User: The target, a tRNA_anti-like protein from Flavobacteriaceae, offers a greasy helix with charged groups at one end and on neighbouring loops. How can a minibinder cover the oily surface while accommodating those charges?

Target: MNKTRIKILIFLLVISFGPYYIYQNVLYKDARDIDSEKSMLTITAENLEKEYASNPSQADSKYLNKTIEIEGIVSEVTDSSMVVDKKVFCKMNGKVKKTLLNKQINIKGRCIGYDDLFELAKFDQCSIQQN

Starting binder: SMYEETRKIARALIVELFEKIMPLLRKYQKGEATPEELKELKKLVKELEDALDKYWDDPIMEREVFDIATEIAIKNGFPEEYVRRAAEETAN

Advisor: Substitutions in the binder let us explore that, with each trial built on and compared with the best design so far. All structures and effects here are computed predictions, judged at the interface rather than measured.

User: Binder Ala86, in helix 4, touches target Phe11, and Glu89 pairs with target Lys91. Assume p.Ala86Gly and p.Glu89Tyr are introduced. Is binding predicted to drop?

Advisor: Yes, it is predicted to drop. Tyr89 meets target Val14, Tyr21 and Lys91, but the salt bridge is gone and Gly86 only grazes Phe11. Either loss may outweigh the new contacts.

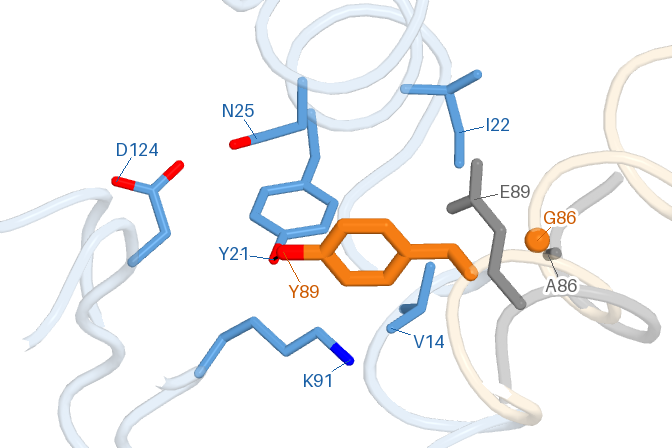
Binder p.Glu89Tyr and p.Ala86Gly near target Val14, Tyr21 and Lys91, with the old binder laid onto the new pose, old side chains gray, new ones orange and target residues blue. Here and below, any dashes link polar atoms that lie close in one sampled model; the text follows the consensus of the predictions, so the two can differ.

User: Phe18 in helix 1 rests on target Ile8, and Leu41 in helix 2 on target Leu117. Which way does affinity move with p.Phe18Leu and p.Leu41Tyr?

Advisor: Sharply downward in the prediction, with no reliable bound arrangement. Both sites stay largely hydrophobic, so shape may matter, though either substitution could be responsible.

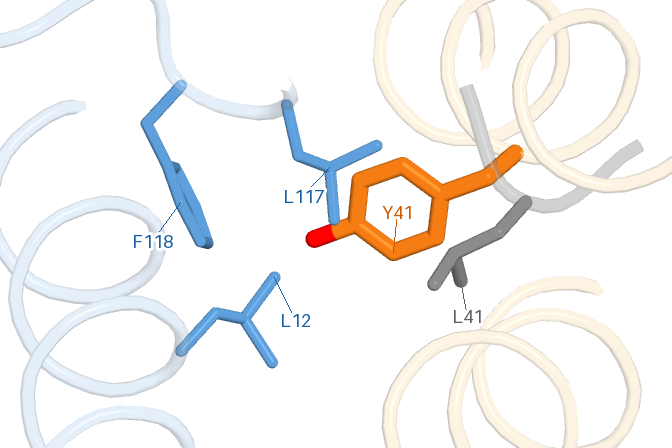
Binder p.Leu41Tyr near target Leu12, Leu117 and Phe118.

User: Lys42 touches target Leu117, Ala87 touches target Phe11, and the terminal Asn92 makes a backbone hydrogen bond to target Lys98. Is the binder improved by p.Lys42Glu, p.Ala87Ser and p.Asn92Leu?

Advisor: It appears not; predicted binding is much worse, and the complex is uncertain. Glu42 could be repelled by the target's acidic loop, and serine may suit Phe11 poorly.

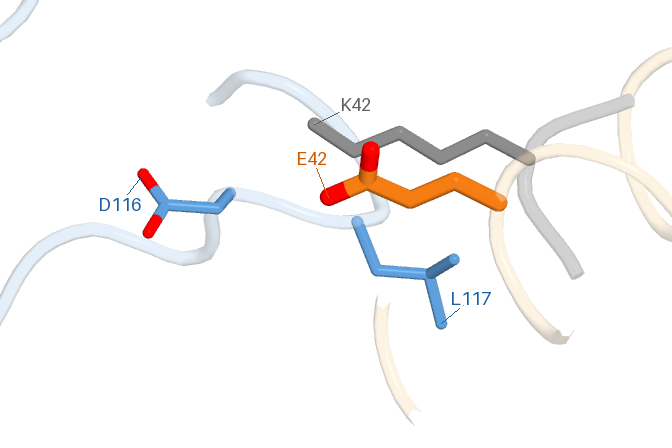
Binder p.Lys42Glu near target Asp116 and Leu117.

User: Tyr28 in helix 1 hydrogen-bonds to target Asp115 and lies against Leu117, while loop residue Pro79 touches target Pro19. What is the effect of p.Tyr28Arg and p.Pro79Asp?

Advisor: Positive, as predicted, making this the best design so far. Arg28 forms salt bridges with target Asp115 and Asp116 and still touches Leu117, whereas Asp79 has no lasting contact. Charge complementarity is the likely gain, although the substitutions are not separated.

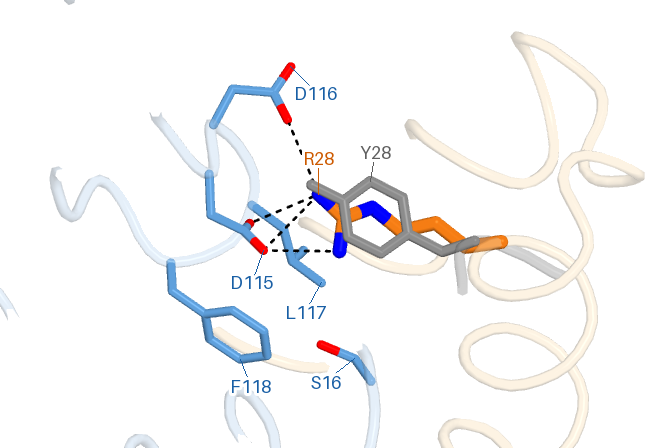
Binder p.Tyr28Arg near target Asp115, Asp116 and Leu117.

User: Met22 in helix 1 contacts target Leu12 and Ile15; Lys46 has no regular partner. With p.Met22Val and p.Lys46His, is binding predicted to drop?

Advisor: No, it is predicted to stay about level, and neither is kept. Neither new residue holds a target contact, suggesting that methionine's reach is dispensable.

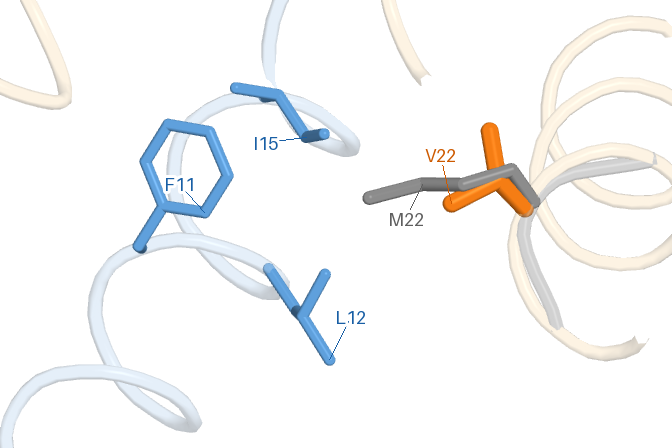
Binder p.Met22Val near target Phe11, Leu12 and Ile15.

User: Met22 and Ala87 face that same target helix, and Lys42 now pairs with target Glu119. Where does affinity go with p.Met22Asp, p.Lys42Trp and p.Ala87Gly?

Advisor: Steeply downward, by prediction, with no dependable placement. Aspartate puts charge beside oily residues, tryptophan cannot form the salt bridge, and glycine can loosen a helix. Any could contribute.

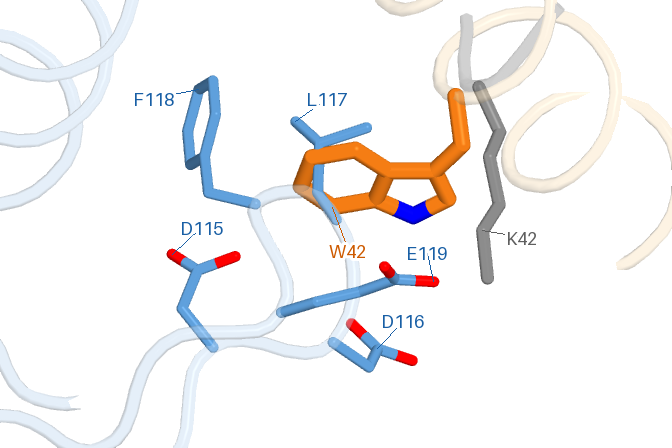
Binder p.Lys42Trp near target Leu117 and Glu119, with the variant laid onto the earlier pose.

User: Glu49 touches target Arg5 and Leu9, Asp53 pairs with Arg5, and Glu62 contacts target Thr4 and pairs with Lys7. Do p.Glu49Tyr, p.Asp53Tyr and p.Glu62Leu improve the binder?

Advisor: It appears not; predicted binding hardly changes, so they are set aside. Both tyrosines lie against Arg5, Tyr49 also hydrogen-bonds to it, and Leu62 touches Thr4. The salt bridges here seem replaceable.

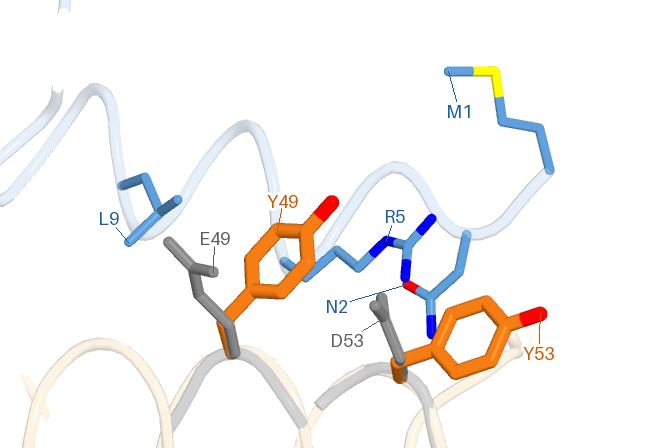
Binder p.Glu49Tyr and p.Asp53Tyr near target Arg5 and Leu9.

User: In helix 3, Met61 and Ile72 have no persistent target contacts, while Glu62 meets target Thr4 and Lys7. What do p.Met61Phe, p.Glu62Lys and p.Ile72Thr do to binding?

Advisor: Positive, in the prediction, and all three carry forward. Lys62 touches Thr4 but loses the salt bridge, and Phe61 and Thr72 make no stable target contact. The contacts do not explain this gain.

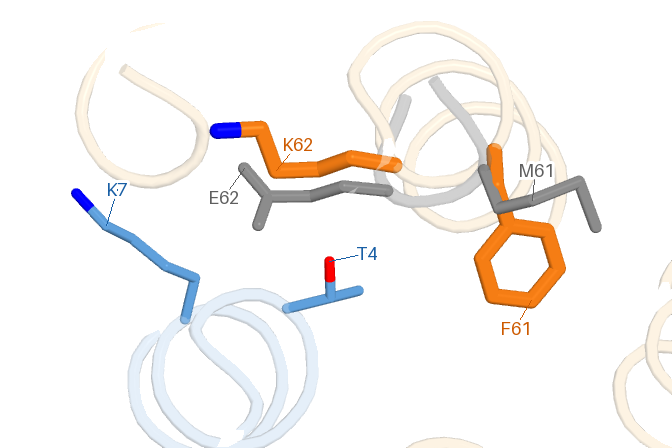
Binder p.Glu62Lys and p.Met61Phe, with target Thr4 and Lys7.

User: Arg28 and Leu41 engage the target's acidic loop and its Leu117. Tyr82 in helix 4 covers target Val14, Ile15 and Gly18, hydrogen-bonding to the Val14 backbone. Assume p.Arg28Thr, p.Leu41Lys and p.Tyr82Thr. Is binding predicted to drop?

Advisor: Yes, a large drop is predicted, without a trustworthy complex. The threonines are probably too short to preserve those interactions, and lysine brings charge to a hydrophobic contact.

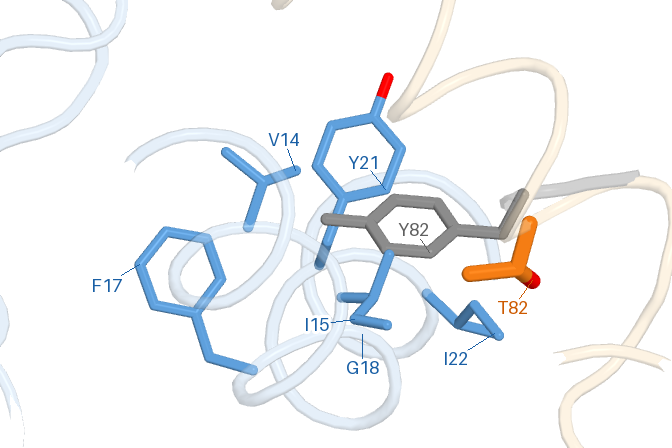
Binder p.Tyr82Thr near target Val14, Ile15 and Gly18, with the variant laid onto the earlier pose.

User: Ala12 has no consistent target contact, Arg28 bridges target Asp115 and Asp116, and Tyr82 bonds to target Val14. Which direction does affinity take with p.Ala12Glu, p.Arg28Lys and p.Tyr82Phe?

Advisor: Far downward, as computed. Lys28 pairs only with Asp115, Phe82 keeps its packing but loses the hydrogen bond, and Glu12 finds no partner. Binder Phe66 also leaves target Phe11. Arginine's broad charged group and tyrosine's hydroxyl may both matter.

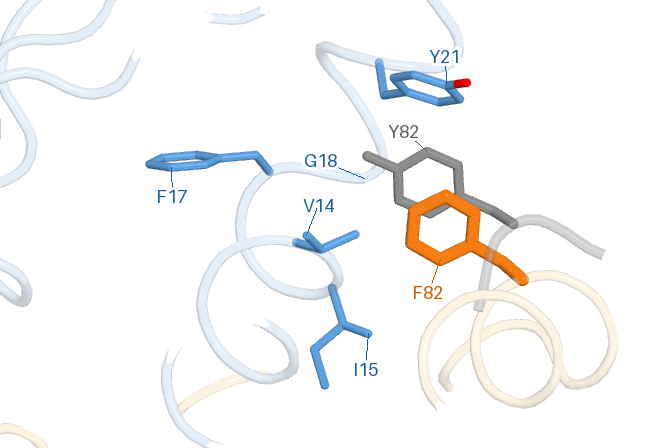
Binder p.Tyr82Phe near target Val14, Ile15 and Gly18.

User: Phe18 touches target Ile8, Glu49 touches target Arg5 and Leu9, and Phe66 in helix 3 spans target Lys7, Ile8 and Phe11. Is the binder improved by p.Phe18Gln, p.Glu49Ile and p.Phe66Gly?

Advisor: It appears not; predicted binding worsens greatly, and no convincing arrangement emerges. Removing both aromatic rings probably hollows out the surface cradling the target helix.

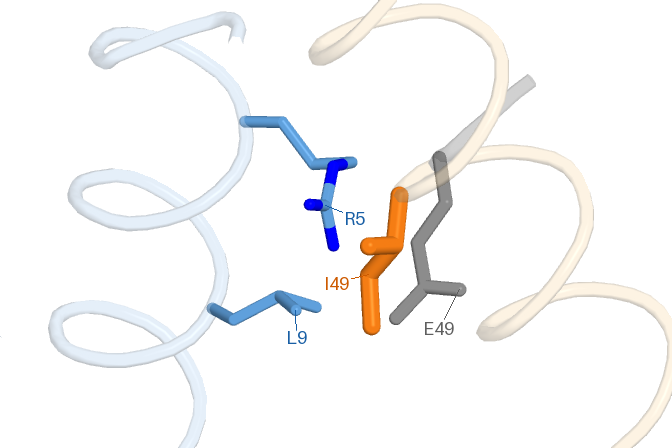
Binder p.Glu49Ile near target Arg5 and Leu9, with the variant laid onto the earlier pose.

User: Ala86 touches target Phe11, Glu88 skims target Asp79, and Glu89 bonds with target Asp79, Ser80 and Lys91. What is the effect of p.Ala86Leu, p.Glu88Asp and p.Glu89Tyr?

Advisor: Negative, and strongly so in the prediction. Leu86 reaches target Phe11, Val14 and Thr78, Tyr89 meets Thr78, Asp79 and Lys98, and Asp88 has no lasting contact. The binder shifts, losing its salt bridges to target Asp116 and Glu119. Added bulk may pull it out of register; Tyr89 also features in the earlier decline.

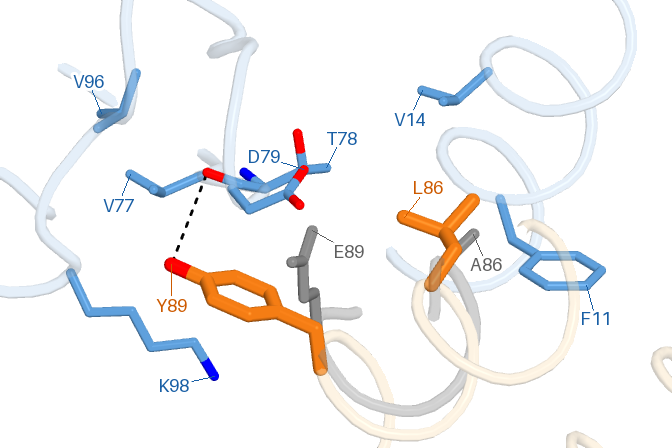
Binder p.Glu89Tyr and p.Ala86Leu near target Phe11, Thr78, Asp79 and Lys98, with the old binder laid onto the new pose.

User: Loop residue Asp57 hydrogen-bonds to target Thr4, while Phe66 and Ala87 flank target Phe11. Given p.Asp57Ser, p.Phe66Ile and p.Ala87Ile, is binding predicted to drop?

Advisor: Yes, it is predicted to fall steeply, leaving the binder's position unresolved. Branched isoleucine may neither replace a flat ring nor fit alanine's space, and serine may miss Thr4.

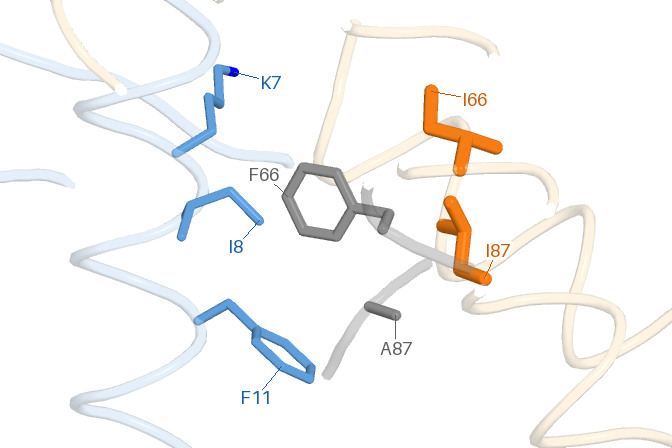
Binder p.Phe66Ile and p.Ala87Ile near target Lys7, Ile8 and Phe11, with the variant laid onto the earlier pose.

User: Binder Val15 and Trp56 currently hold no target contact, and Ala86 touches target Phe11. How does affinity move with p.Val15Lys, p.Trp56Phe and p.Ala86Gln?

Advisor: Upward, by prediction, so this becomes the best design so far. Gln86 lies against target Phe11 and Val14 and hydrogen-bonds to Lys91, which neither glycine nor leucine can do with a side chain. Lys15 and Phe56 lack steady contacts but could contribute indirectly.

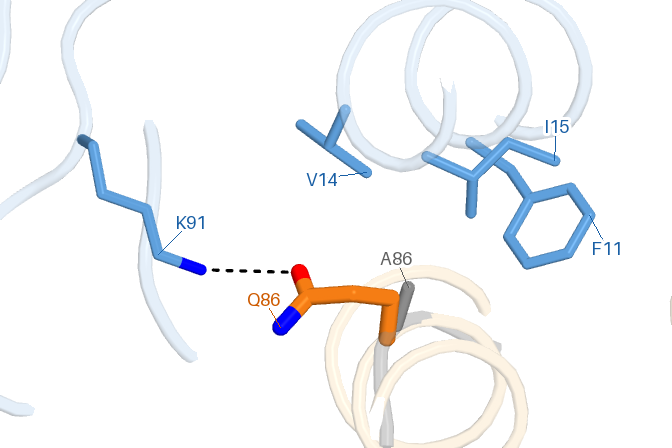
Binder p.Ala86Gln near target Phe11, Val14 and Lys91.

User: Gln29 hydrogen-bonds to the backbone of target Ile15 and Phe17. Leu48 brushes target Ile8 and Leu12, and Arg85 brushes target Val26 and Leu27. Do p.Gln29Arg, p.Leu48Pro and p.Arg85Leu improve the binder?

Advisor: It appears not; modelled binding is far worse, with no credible complex. Proline probably disrupts helix 2, and arginine may not reproduce glutamine's hydrogen-bond geometry.

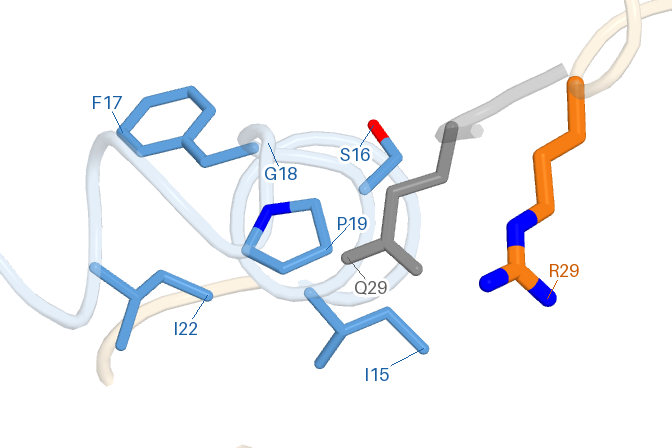
Binder p.Gln29Arg near target Ile15, Phe17 and Pro19, with the variant laid onto the earlier pose.

User: Asp57 now touches target Asn2 and hydrogen-bonds to Lys3 and Thr4; Phe66 still spans target Lys7, Ile8 and Phe11. What is the effect of p.Asp57Asn and p.Phe66Val?

Advisor: Negative, as predicted. Asn57 only skims Lys3 and Thr4, and Val66 scarcely reaches Ile8. Aspartate probably suits the start of the target helix better, while valine leaves a ring's space unfilled.

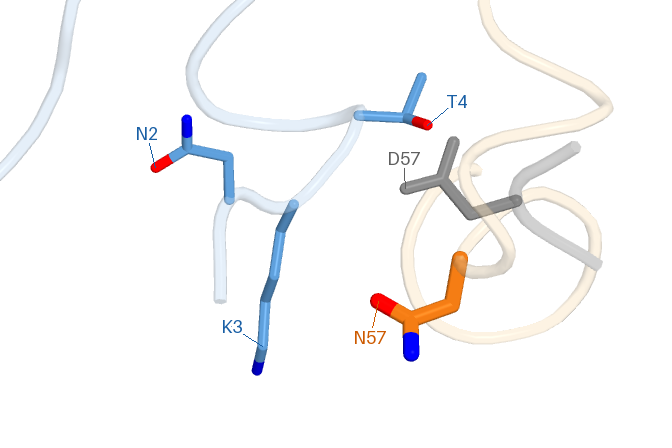
Binder p.Asp57Asn near target Asn2, Lys3 and Thr4.

User: Leu41 touches target Leu117, Val83 touches target Phe11 and Ile15, and Asn92 makes backbone hydrogen bonds to target Lys7 and Lys98. Assume p.Leu41Lys, p.Val83Gly and p.Asn92Tyr. Is binding predicted to drop?

Advisor: Yes, a severe drop is predicted, and the bound arrangement is unclear. Lysine and glycine plausibly spoil separate hydrophobic contacts; tyrosine's share is unknown.

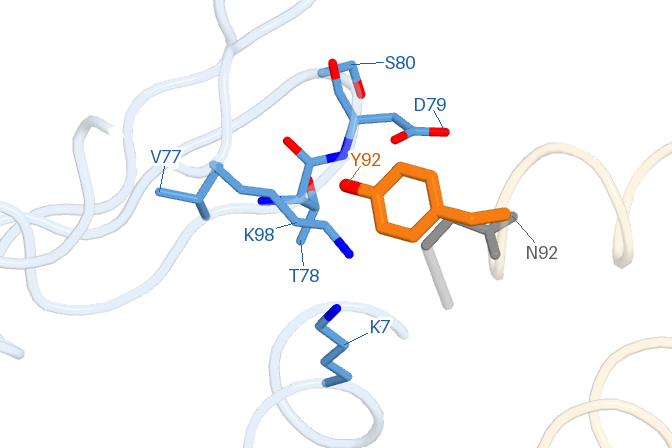
Binder p.Asn92Tyr near target Lys7, Ser80 and Lys98, with the variant laid onto the earlier pose.

User: Which design is best overall?

Advisor: The one combining p.Val15Lys, p.Tyr28Arg, p.Trp56Phe, p.Met61Phe, p.Glu62Lys, p.Ile72Thr, p.Pro79Asp and p.Ala86Gln. It is predicted to bind far better than the starting binder, with a confidently modelled interface.

Final binder: SMYEETRKIARALIKELFEKIMPLLRKRQKGEATPEELKELKKLVKELEDALDKYFDDPIFKREVFDIATETAIKNGFDEEYVRRQAEETAN

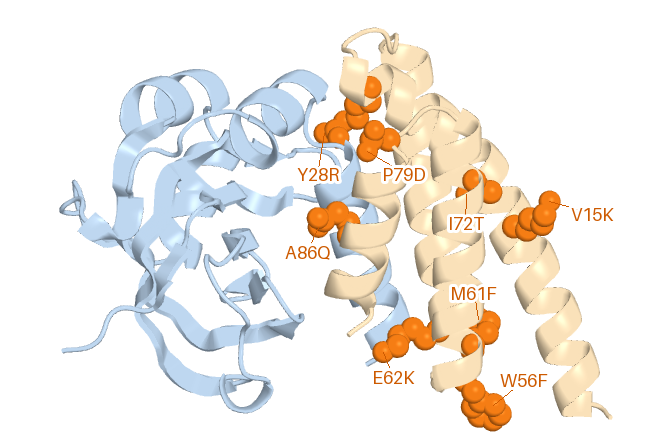
The whole final complex, with the target pale blue, the binder pale orange and side chains that differ from the start as orange spheres.

User: So what does this target want from a binder?

Advisor: The predictions favor a fitted hydrophobic cradle with well-placed polar edges, though grouped substitutions leave each position's share uncertain. Around target Ile8, Phe11 and Ile15, they favor aromatic binder Phe18 and Phe66, nonpolar Val83 and small Ala87. Binder Leu41 suits target Leu117, with Arg28 facing the target's Asp115 and Asp116 and Lys42 nearby.

Binder Gln29, Asp57 and Tyr82 supply hydrogen bonds to the target backbone, while Gln86 and Glu89 engage target Lys91. Binder positions 49, 53 and 62 appear more tolerant, and position 22 accepts valine.

The predictions argue against shrinking the aromatic rings, putting charge into hydrophobic contacts, placing tyrosine at binder position 89, or introducing glycine or proline into the interface helices.